Student: The target is the putative catalytic core domain-containing protein of the NTP pyrophosphohydrolase MazG type, from Tenacibaculum.

Target sequence: MTENEAIQKIQEELVKAESKHPFWPTDILHQIAIVNEESGEATRAALQYQYEKGELKEVQTELIQTAAMCIRMLKNLDL

Starting antibody Fv: VH: EVQLVQSGAEVKKPGASVKVSCKASGYNFEYQFFHWVRQAPGQGLEWIGYIFPKSGYTTYRRKFQGRVTMTADTSTSTVYMELSSLRSEDTAVYYCARDYPGSDYIVIEYWGQGTLVTVSS VL: DVQVTQSPSSLSASVGDRVTITCRSSQSLTDYDGDNLLSWYLHKPGKAPQLLIYEASNRASGVPDRFSGSGSGTDFTLTISSLQPEDFATYYCQQYDDTPLTFGQGTKVEIK

Here is the predicted structure of the unmutated complex.
């Protein structure tokens, strides 16, 4: 996957998340908990790949979701 | 009830541009994906791209990059597709379509009536 | 790009016949959650396309029970259990696993 392909997939995931889950919490601790949930799932996918016959595509999927939620949180910070 | 109402048929010369409108009824316009799909005479369905009105994000099939522009007007609940540098092979019925909001995936469910664009010299 | 290919390109059948249309994808359409990201559409001349099946096997609202979808991964099937006069149309499979979204070439069903 090239850098441009990764950026495009992250953007696609972001707009899908905004469309399908339009609610975004206003509490910053709740916001970071959403990001940490995706990051934790990426860690689980990596452990499953390494130790439990998980697929590398699953790691890729969770990384894309984590990055999209990072961007979503950044867009919604009230600075 | 969801309704997508498109602008009327157009006749264009090669090299011109066409802009087709699609007015959506209902609520949550800006949170829906709007697709454009065409069918040339005797051909199958061909996806052109989509727009997400909330952010203005667009993605286009590669063959249309540089010739297609999709826009949205939230105040009128209308999406537009503009296709430039028209050729005879762009003669087709152009459909707008909206995704099913109850799915976690982008499922095209609601279609407009179609707009015939004819490109002839 | 993900390619989907339908078979047959056309068929003729009588009212009451069982009709089967297949769709094969160039890569698996099964996502991490186990969902199969393929839909089926019916398209009649002069009408907008109509969603029949989504996620390979779910009937869209208002679609008669005679329409069913099955399959997973790369191989998918639309079945019409008892063909009716209103079922003459062109049928398309469409993948939504990855952009660009792609349609099969279509299967024209003609009723004798």

Tutor: All structures and binding effects here come from computation, not measurement.

Student: Numbering each chain sequentially, the first trial combines VH Asp99Leu, VL Asp97Tyr and VL Thr99Leu. The old residues respectively form a salt bridge with target Lys20, graze target Lys57, and hydrogen-bond to and pack against target Glu12. Is this a worse binder than our reference, the starting design?

Tutor: Yes, it is predicted to bind far worse. No reliable pose emerges, so contacts cannot show which edit is responsible.

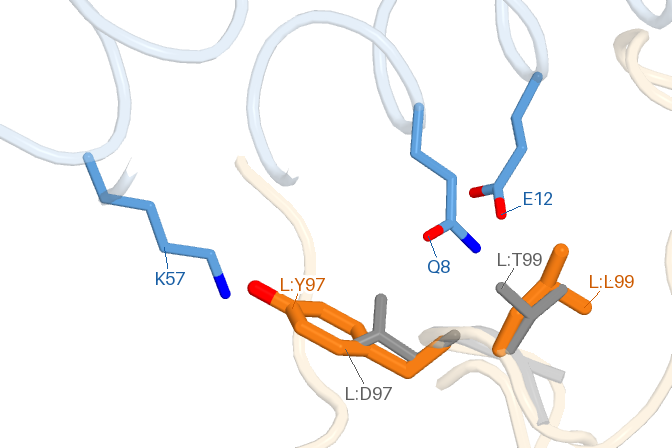
VL Asp97Tyr and Thr99Leu are overlaid on the starting pose, with old side chains gray, new ones orange, and target Gln8, Glu12 and Lys57 blue. The close-ups each come from a single predicted structure, whose polar contacts are dashed; the text goes by what most predictions agree on, which may be fewer bonds.

Student: VH Tyr57, in CDR-H2, rests against target Gln11 and Val15. Does Tyr57Phe favour or disfavour binding?

Tutor: It favours predicted binding, and this becomes the reference. The ring now also meets target Glu12, while hydrogen bonds appear from VH Thr59 to target Glu12 and VL Thr99 to target Lys9. Dropping the hydroxyl may let these neighbours settle closer.

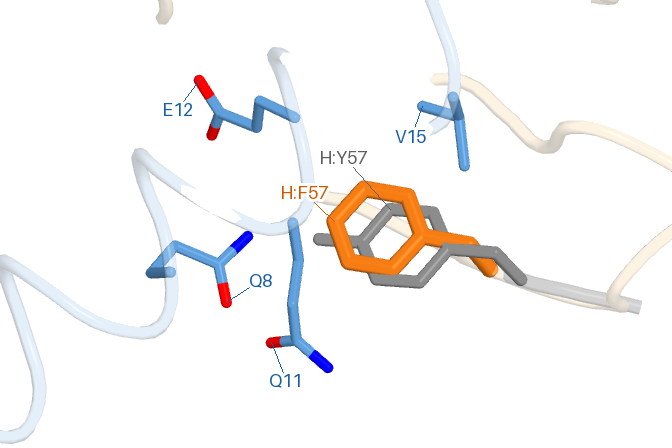
VH Tyr57Phe is shown with target Gln8, Gln11, Glu12 and Val15.

Student: Nearby, VH Thr59 hydrogen-bonds to target Gln8 and Glu12. Is Thr59Asp tighter or looser than the reference?

Tutor: Much looser, in the prediction. Both bonds vanish, and VL Thr99 loses some contacts too. The new carboxylate sits near target Glu12, which probably repels it.

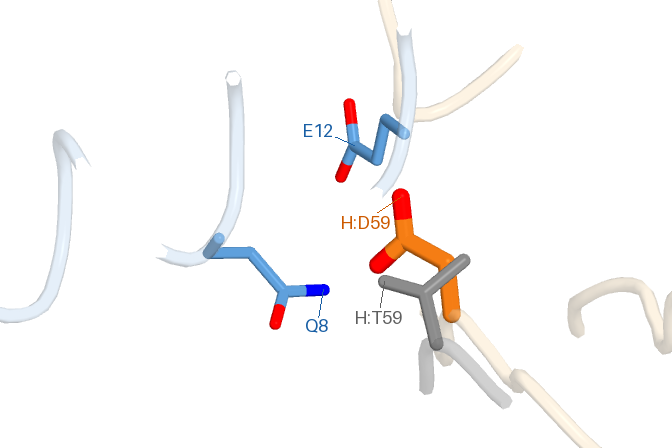
VH Thr59Asp appears beside target Gln8 and Glu12.

Student: VH Asp104, in CDR-H3, only brushes target Lys16, Lys20 and His21. How does Asp104Glu stack up?

Tutor: Roughly level in predicted binding, so the reference stays. The longer side chain hydrogen-bonds to target His21, apparently to little benefit.

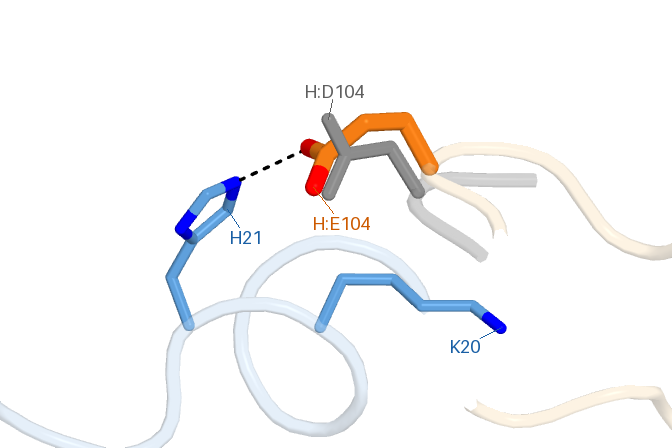
VH Asp104Glu is drawn with target Lys20 and His21.

Student: In CDR-L3, VL Asp98 forms a salt bridge with target Lys9 but lies near the like-charged Glu12. VL Thr99 hydrogen-bonds to both. With Asp98Ser and Thr99Leu, is there a gain, a loss or no real change?

Tutor: A large predicted loss. Serine makes no lasting contact, leucine merely packs against target Glu12, and VH Thr59 loses its bond to that glutamate. The dismantled polar network is the likely cause.

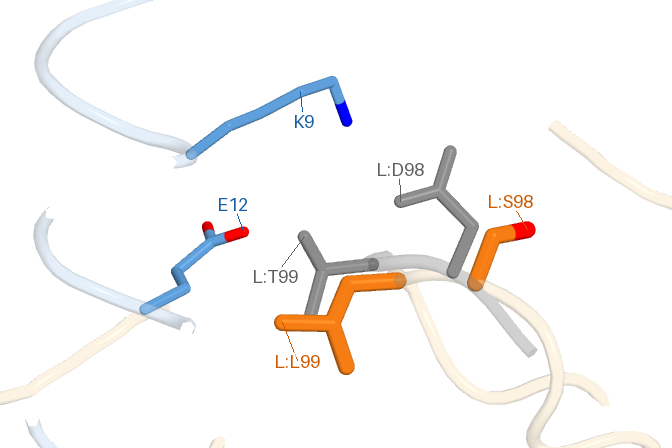
VL Asp98Ser and Thr99Leu are shown with target Lys9 and Glu12.

Student: What happens with VH Thr59Asn, VL Asp98Trp and VL Thr99Asn, replacing the polar partners of target Gln8, Lys9 and Glu12?

Tutor: Modelled binding gets far weaker. VH Asn59 and Tyr50 bond to target Glu12, and the tryptophan leans on target Lys57. But target Lys9 loses both partners, and VH Tyr31 and Phe52 shed some packing, which the new contacts seemingly cannot repay.

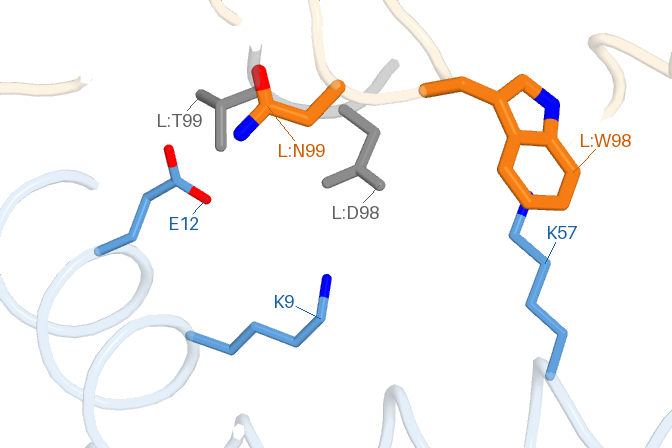
VL Asp98Trp and Thr99Asn appear with target Lys9, Glu12 and Lys57.

Student: Is binding worse after VL Asp98Tyr alone, at the salt bridge to target Lys9?

Tutor: Yes, it is computed to be far worse. There is no trustworthy pose to inspect, but every replacement so far fits a need for the negative charge here, despite target Glu12 nearby.

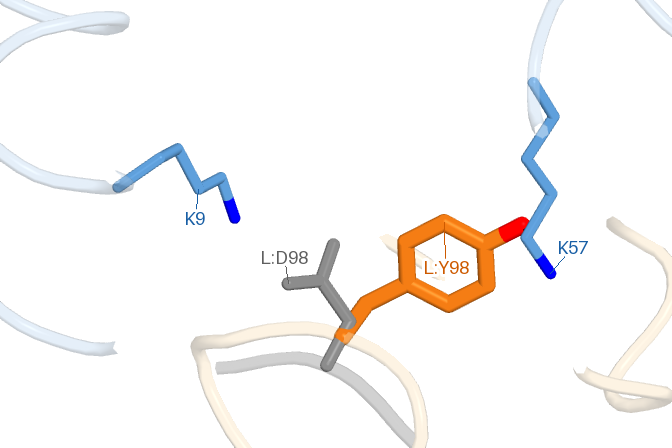
VL Asp98Tyr is drawn with target Lys9 and Lys57.

Student: VH Tyr105, in CDR-H3, has a backbone hydrogen bond with target Lys20. Does Tyr105Trp favour or disfavour binding?

Tutor: It strongly disfavours predicted binding. Tryptophan holds no stable contact, and VH Tyr100 also loses its backbone bond to target Lys20. The larger ring may distort the loop.

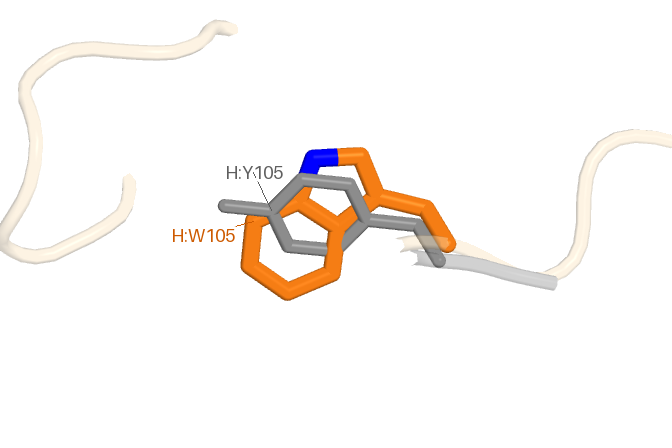
VH Tyr105Trp is shown with no target residue close enough to draw.

Student: Next, VH Asp104Glu joins VL Asp31Ser and Tyr32Lys, both in CDR-L1. VH Asp104 only skims the target, VL Asp31 has no stable contact, and VL Tyr32 grazes target Glu58 and Glu62. Tighter or looser?

Tutor: Tighter, by prediction, and all three enter the reference. VH Glu104 again bonds to target His21. VL Lys32 forms a salt bridge with target Glu62 and a hydrogen bond with Gln65, while VH Phe57 reaches target Gln8. Since Asp104Glu alone is neutral, lysine meeting an acidic patch is the likeliest explanation, though that edit is not isolated.

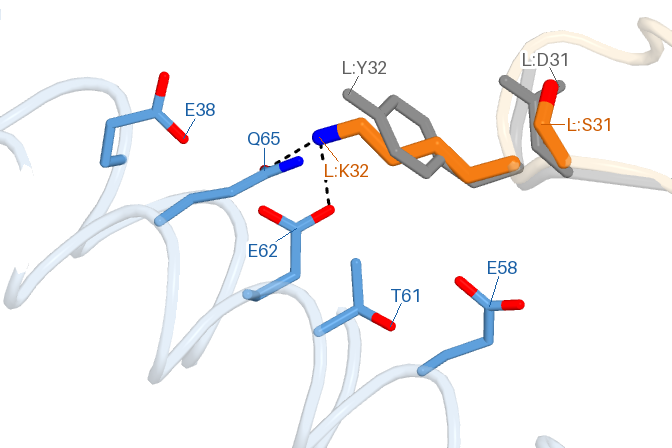
VL Asp31Ser and Tyr32Lys appear with target Glu38, Glu58, Glu62 and Gln65.

Student: VH Phe52, in CDR-H2, lies against target Val15, Glu18 and Ser19. How does Phe52Met compare with the reference?

Tutor: It falls behind in predicted binding. Methionine only grazes target Val15 and Ser19, and VH Phe57 leaves target Gln8. A flat ring probably covers this helix better than a flexible chain.

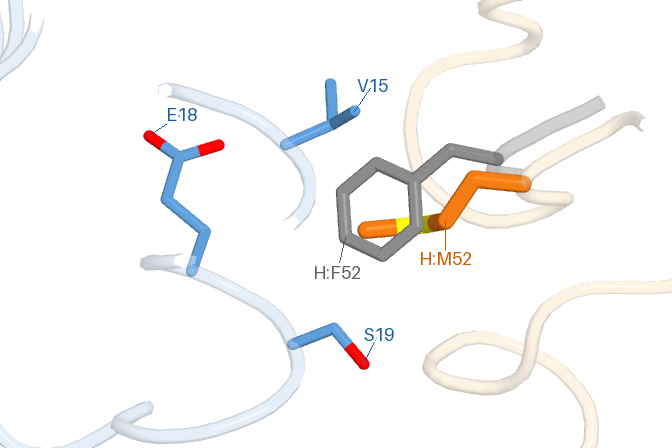
VH Phe52Met is drawn with target Val15, Glu18 and Ser19.

Student: VH Phe33, in CDR-H1, covers target Val15, Lys16 and Ser19, and VH Ser103, in CDR-H3, has a backbone bond to target Lys20. Say we make Phe33Leu and Ser103Asp. Gain, loss or no real change?

Tutor: No real change is predicted, and neither is kept. Leucine makes less contact, while aspartate preserves the backbone bond. Both may be tolerated, or their effects may cancel.

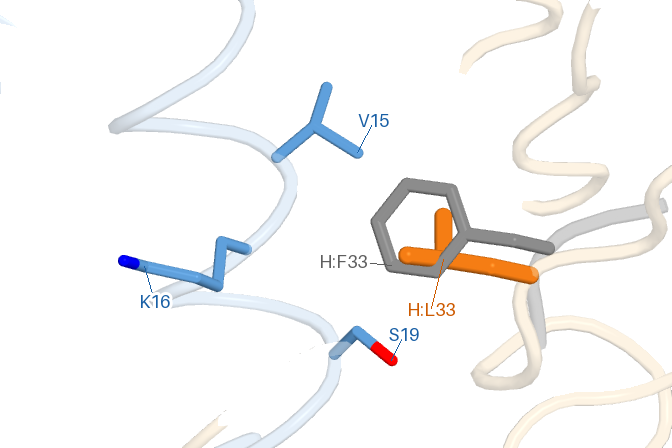
VH Phe33Leu is shown with target Val15, Lys16 and Ser19.

Student: VH Phe57 spans target Gln8, Gln11, Glu12 and Val15, VH Glu104 bonds to target His21, and VL Thr99 to target Lys9 and Glu12. What happens with Phe57Leu, Glu104Pro and Thr99Leu?

Tutor: Predicted binding weakens sharply. VH Leu57 misses target Gln8, the other two positions lose their hydrogen bonds, and several contacts elsewhere go. Proline could also reshape CDR-H3, but the blame cannot be divided.

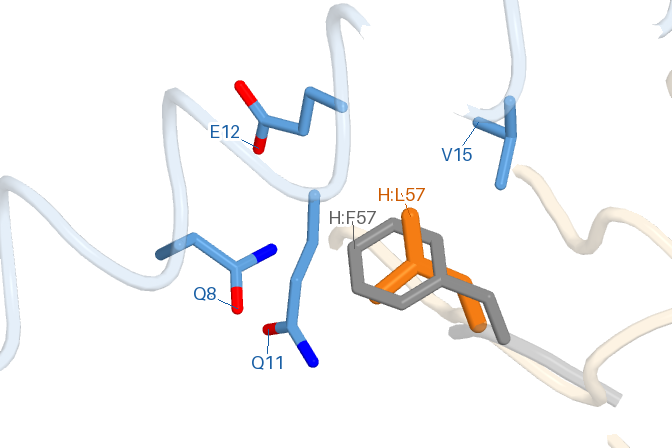
VH Phe57Leu appears with target Gln8, Gln11, Glu12 and Val15.

Student: VH Asp99, in CDR-H3, pairs its charge with target Lys20. Is binding worse after Asp99Ser?

Tutor: Yes, far worse in the model. Serine loses contact, and VH Tyr100 and Ser103 lose their backbone bonds to that lysine. VH Glu104 switches from target His21 to a salt bridge with Lys20, without rescuing the design. The aspartate probably holds the lysine where the loop can surround it.

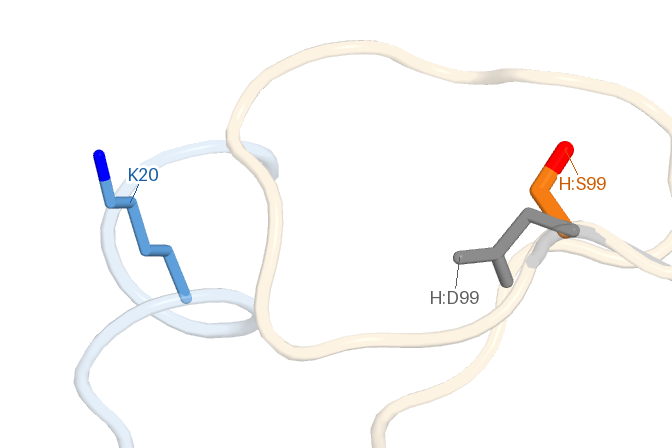
VH Asp99Ser is drawn with target Lys20.

Student: Take the reversions VH Phe57Tyr and Glu104Asp, plus VL Thr99Leu. The current residues respectively cover the target helix from Gln8 to Val15, bond to its His21, and bond to its Lys9 and Glu12. Is binding favoured or disfavoured?

Tutor: Heavily disfavoured, by prediction. Packing against target Gln8 goes, as do those hydrogen bonds and the one from VH Thr59 to target Glu12. Every variant replacing VL Thr99 fares badly, suggesting its hydroxyl matters, though it never changes alone.

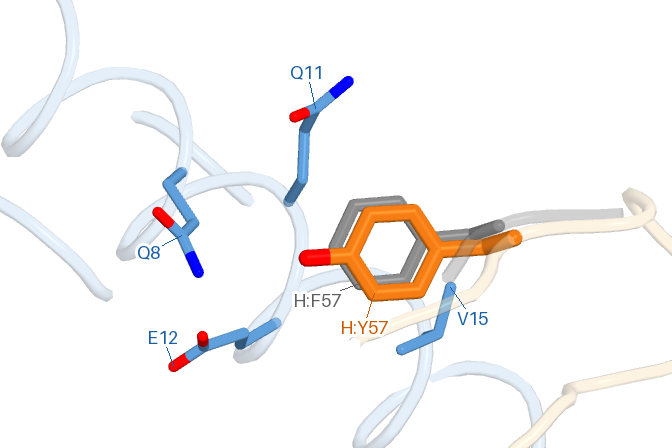
VH Phe57Tyr is shown with target Gln8, Gln11, Glu12 and Val15.

Student: VL Asn58, in CDR-L2, and VL Leu101, in CDR-L3, have no persistent target contact. With Asn58Thr and Leu101Tyr, is binding tighter or looser?

Tutor: It is predicted to be tighter, and both join the reference. Neither new residue steadily touches the target, and only packing of VL Lys32 against target Gln65 is added. The contacts leave this gain largely unexplained.

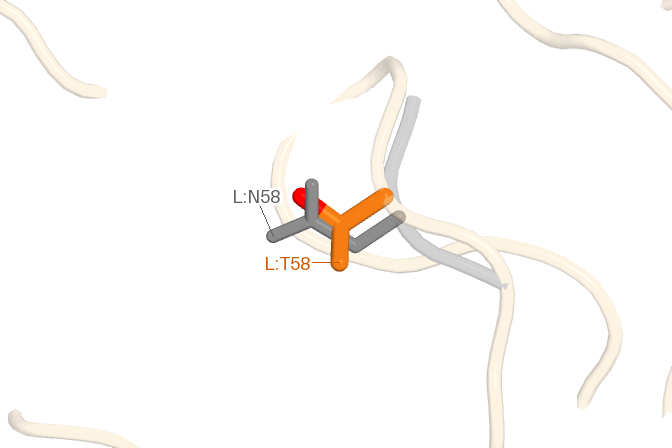
VL Asn58Thr appears with no target residue near enough to draw.

Student: VL Asp97, in CDR-L3, just brushes target Lys57. How does Asp97Tyr stack up?

Tutor: About level in computed binding, so it is not kept. Tyrosine hydrogen-bonds to and rests on that lysine, while VL Lys32 loses its packing against target Gln65. The new contacts may only offset the lost charge attraction.

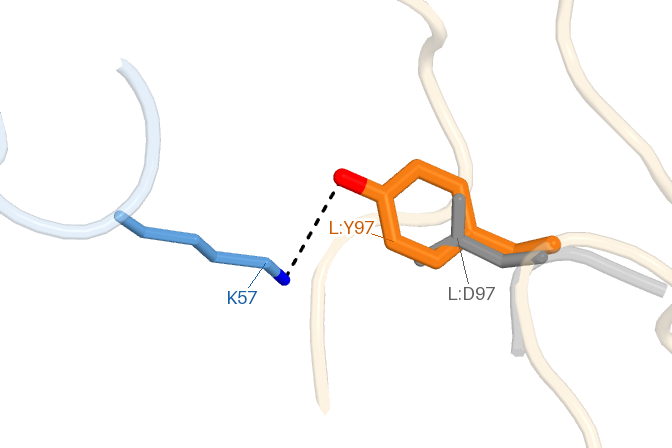
VL Asp97Tyr is drawn with target Lys57.

Student: Which design is best overall?

Tutor: The one carrying VH Tyr57Phe and Asp104Glu with VL Asp31Ser, Tyr32Lys, Asn58Thr and Leu101Tyr. It is predicted to bind far better than the start, with a confidently modelled interface.

Its sequence: VH: EVQLVQSGAEVKKPGASVKVSCKASGYNFEYQFFHWVRQAPGQGLEWIGYIFPKSGFTTYRRKFQGRVTMTADTSTSTVYMELSSLRSEDTAVYYCARDYPGSEYIVIEYWGQGTLVTVSS VL: DVQVTQSPSSLSASVGDRVTITCRSSQSLTSKDGDNLLSWYLHKPGKAPQLLIYEASTRASGVPDRFSGSGSGTDFTLTISSLQPEDFATYYCQQYDDTPYTFGQGTKVEIK

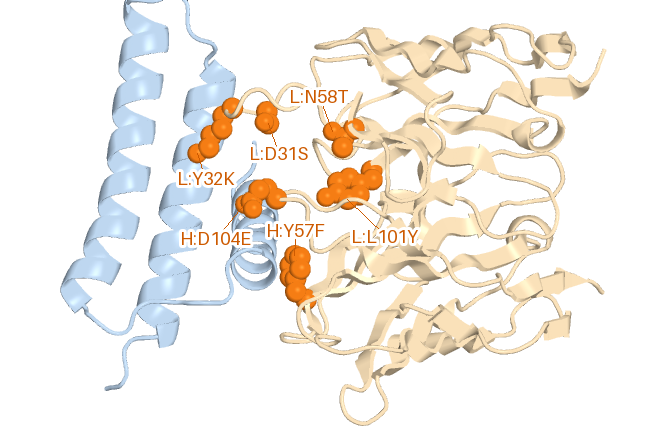
The final complex shows the target in pale blue, the binder in pale orange, and side chains that differ from the start as orange spheres.

Student: What does this target want from a binder?

Tutor: The predictions favour phenylalanines at VH 52 and 57, against the helix around target Val15. They favour aspartates at VH 99 and VL 98 for target Lys20 and Lys9, and small, neutral hydrogen bonders, the threonines at VH 59 and VL 99, for target Glu12. A lysine at VL 32, facing target Glu38 and Glu62, probably helps too.

They argue against an acid at VH 59, tryptophan at VH 105, and trading the polar partners of target Lys9, Glu12 and Lys20 for hydrophobic side chains. Preserving those partnerships appears to matter more than adding contacts with target His21 or Lys57.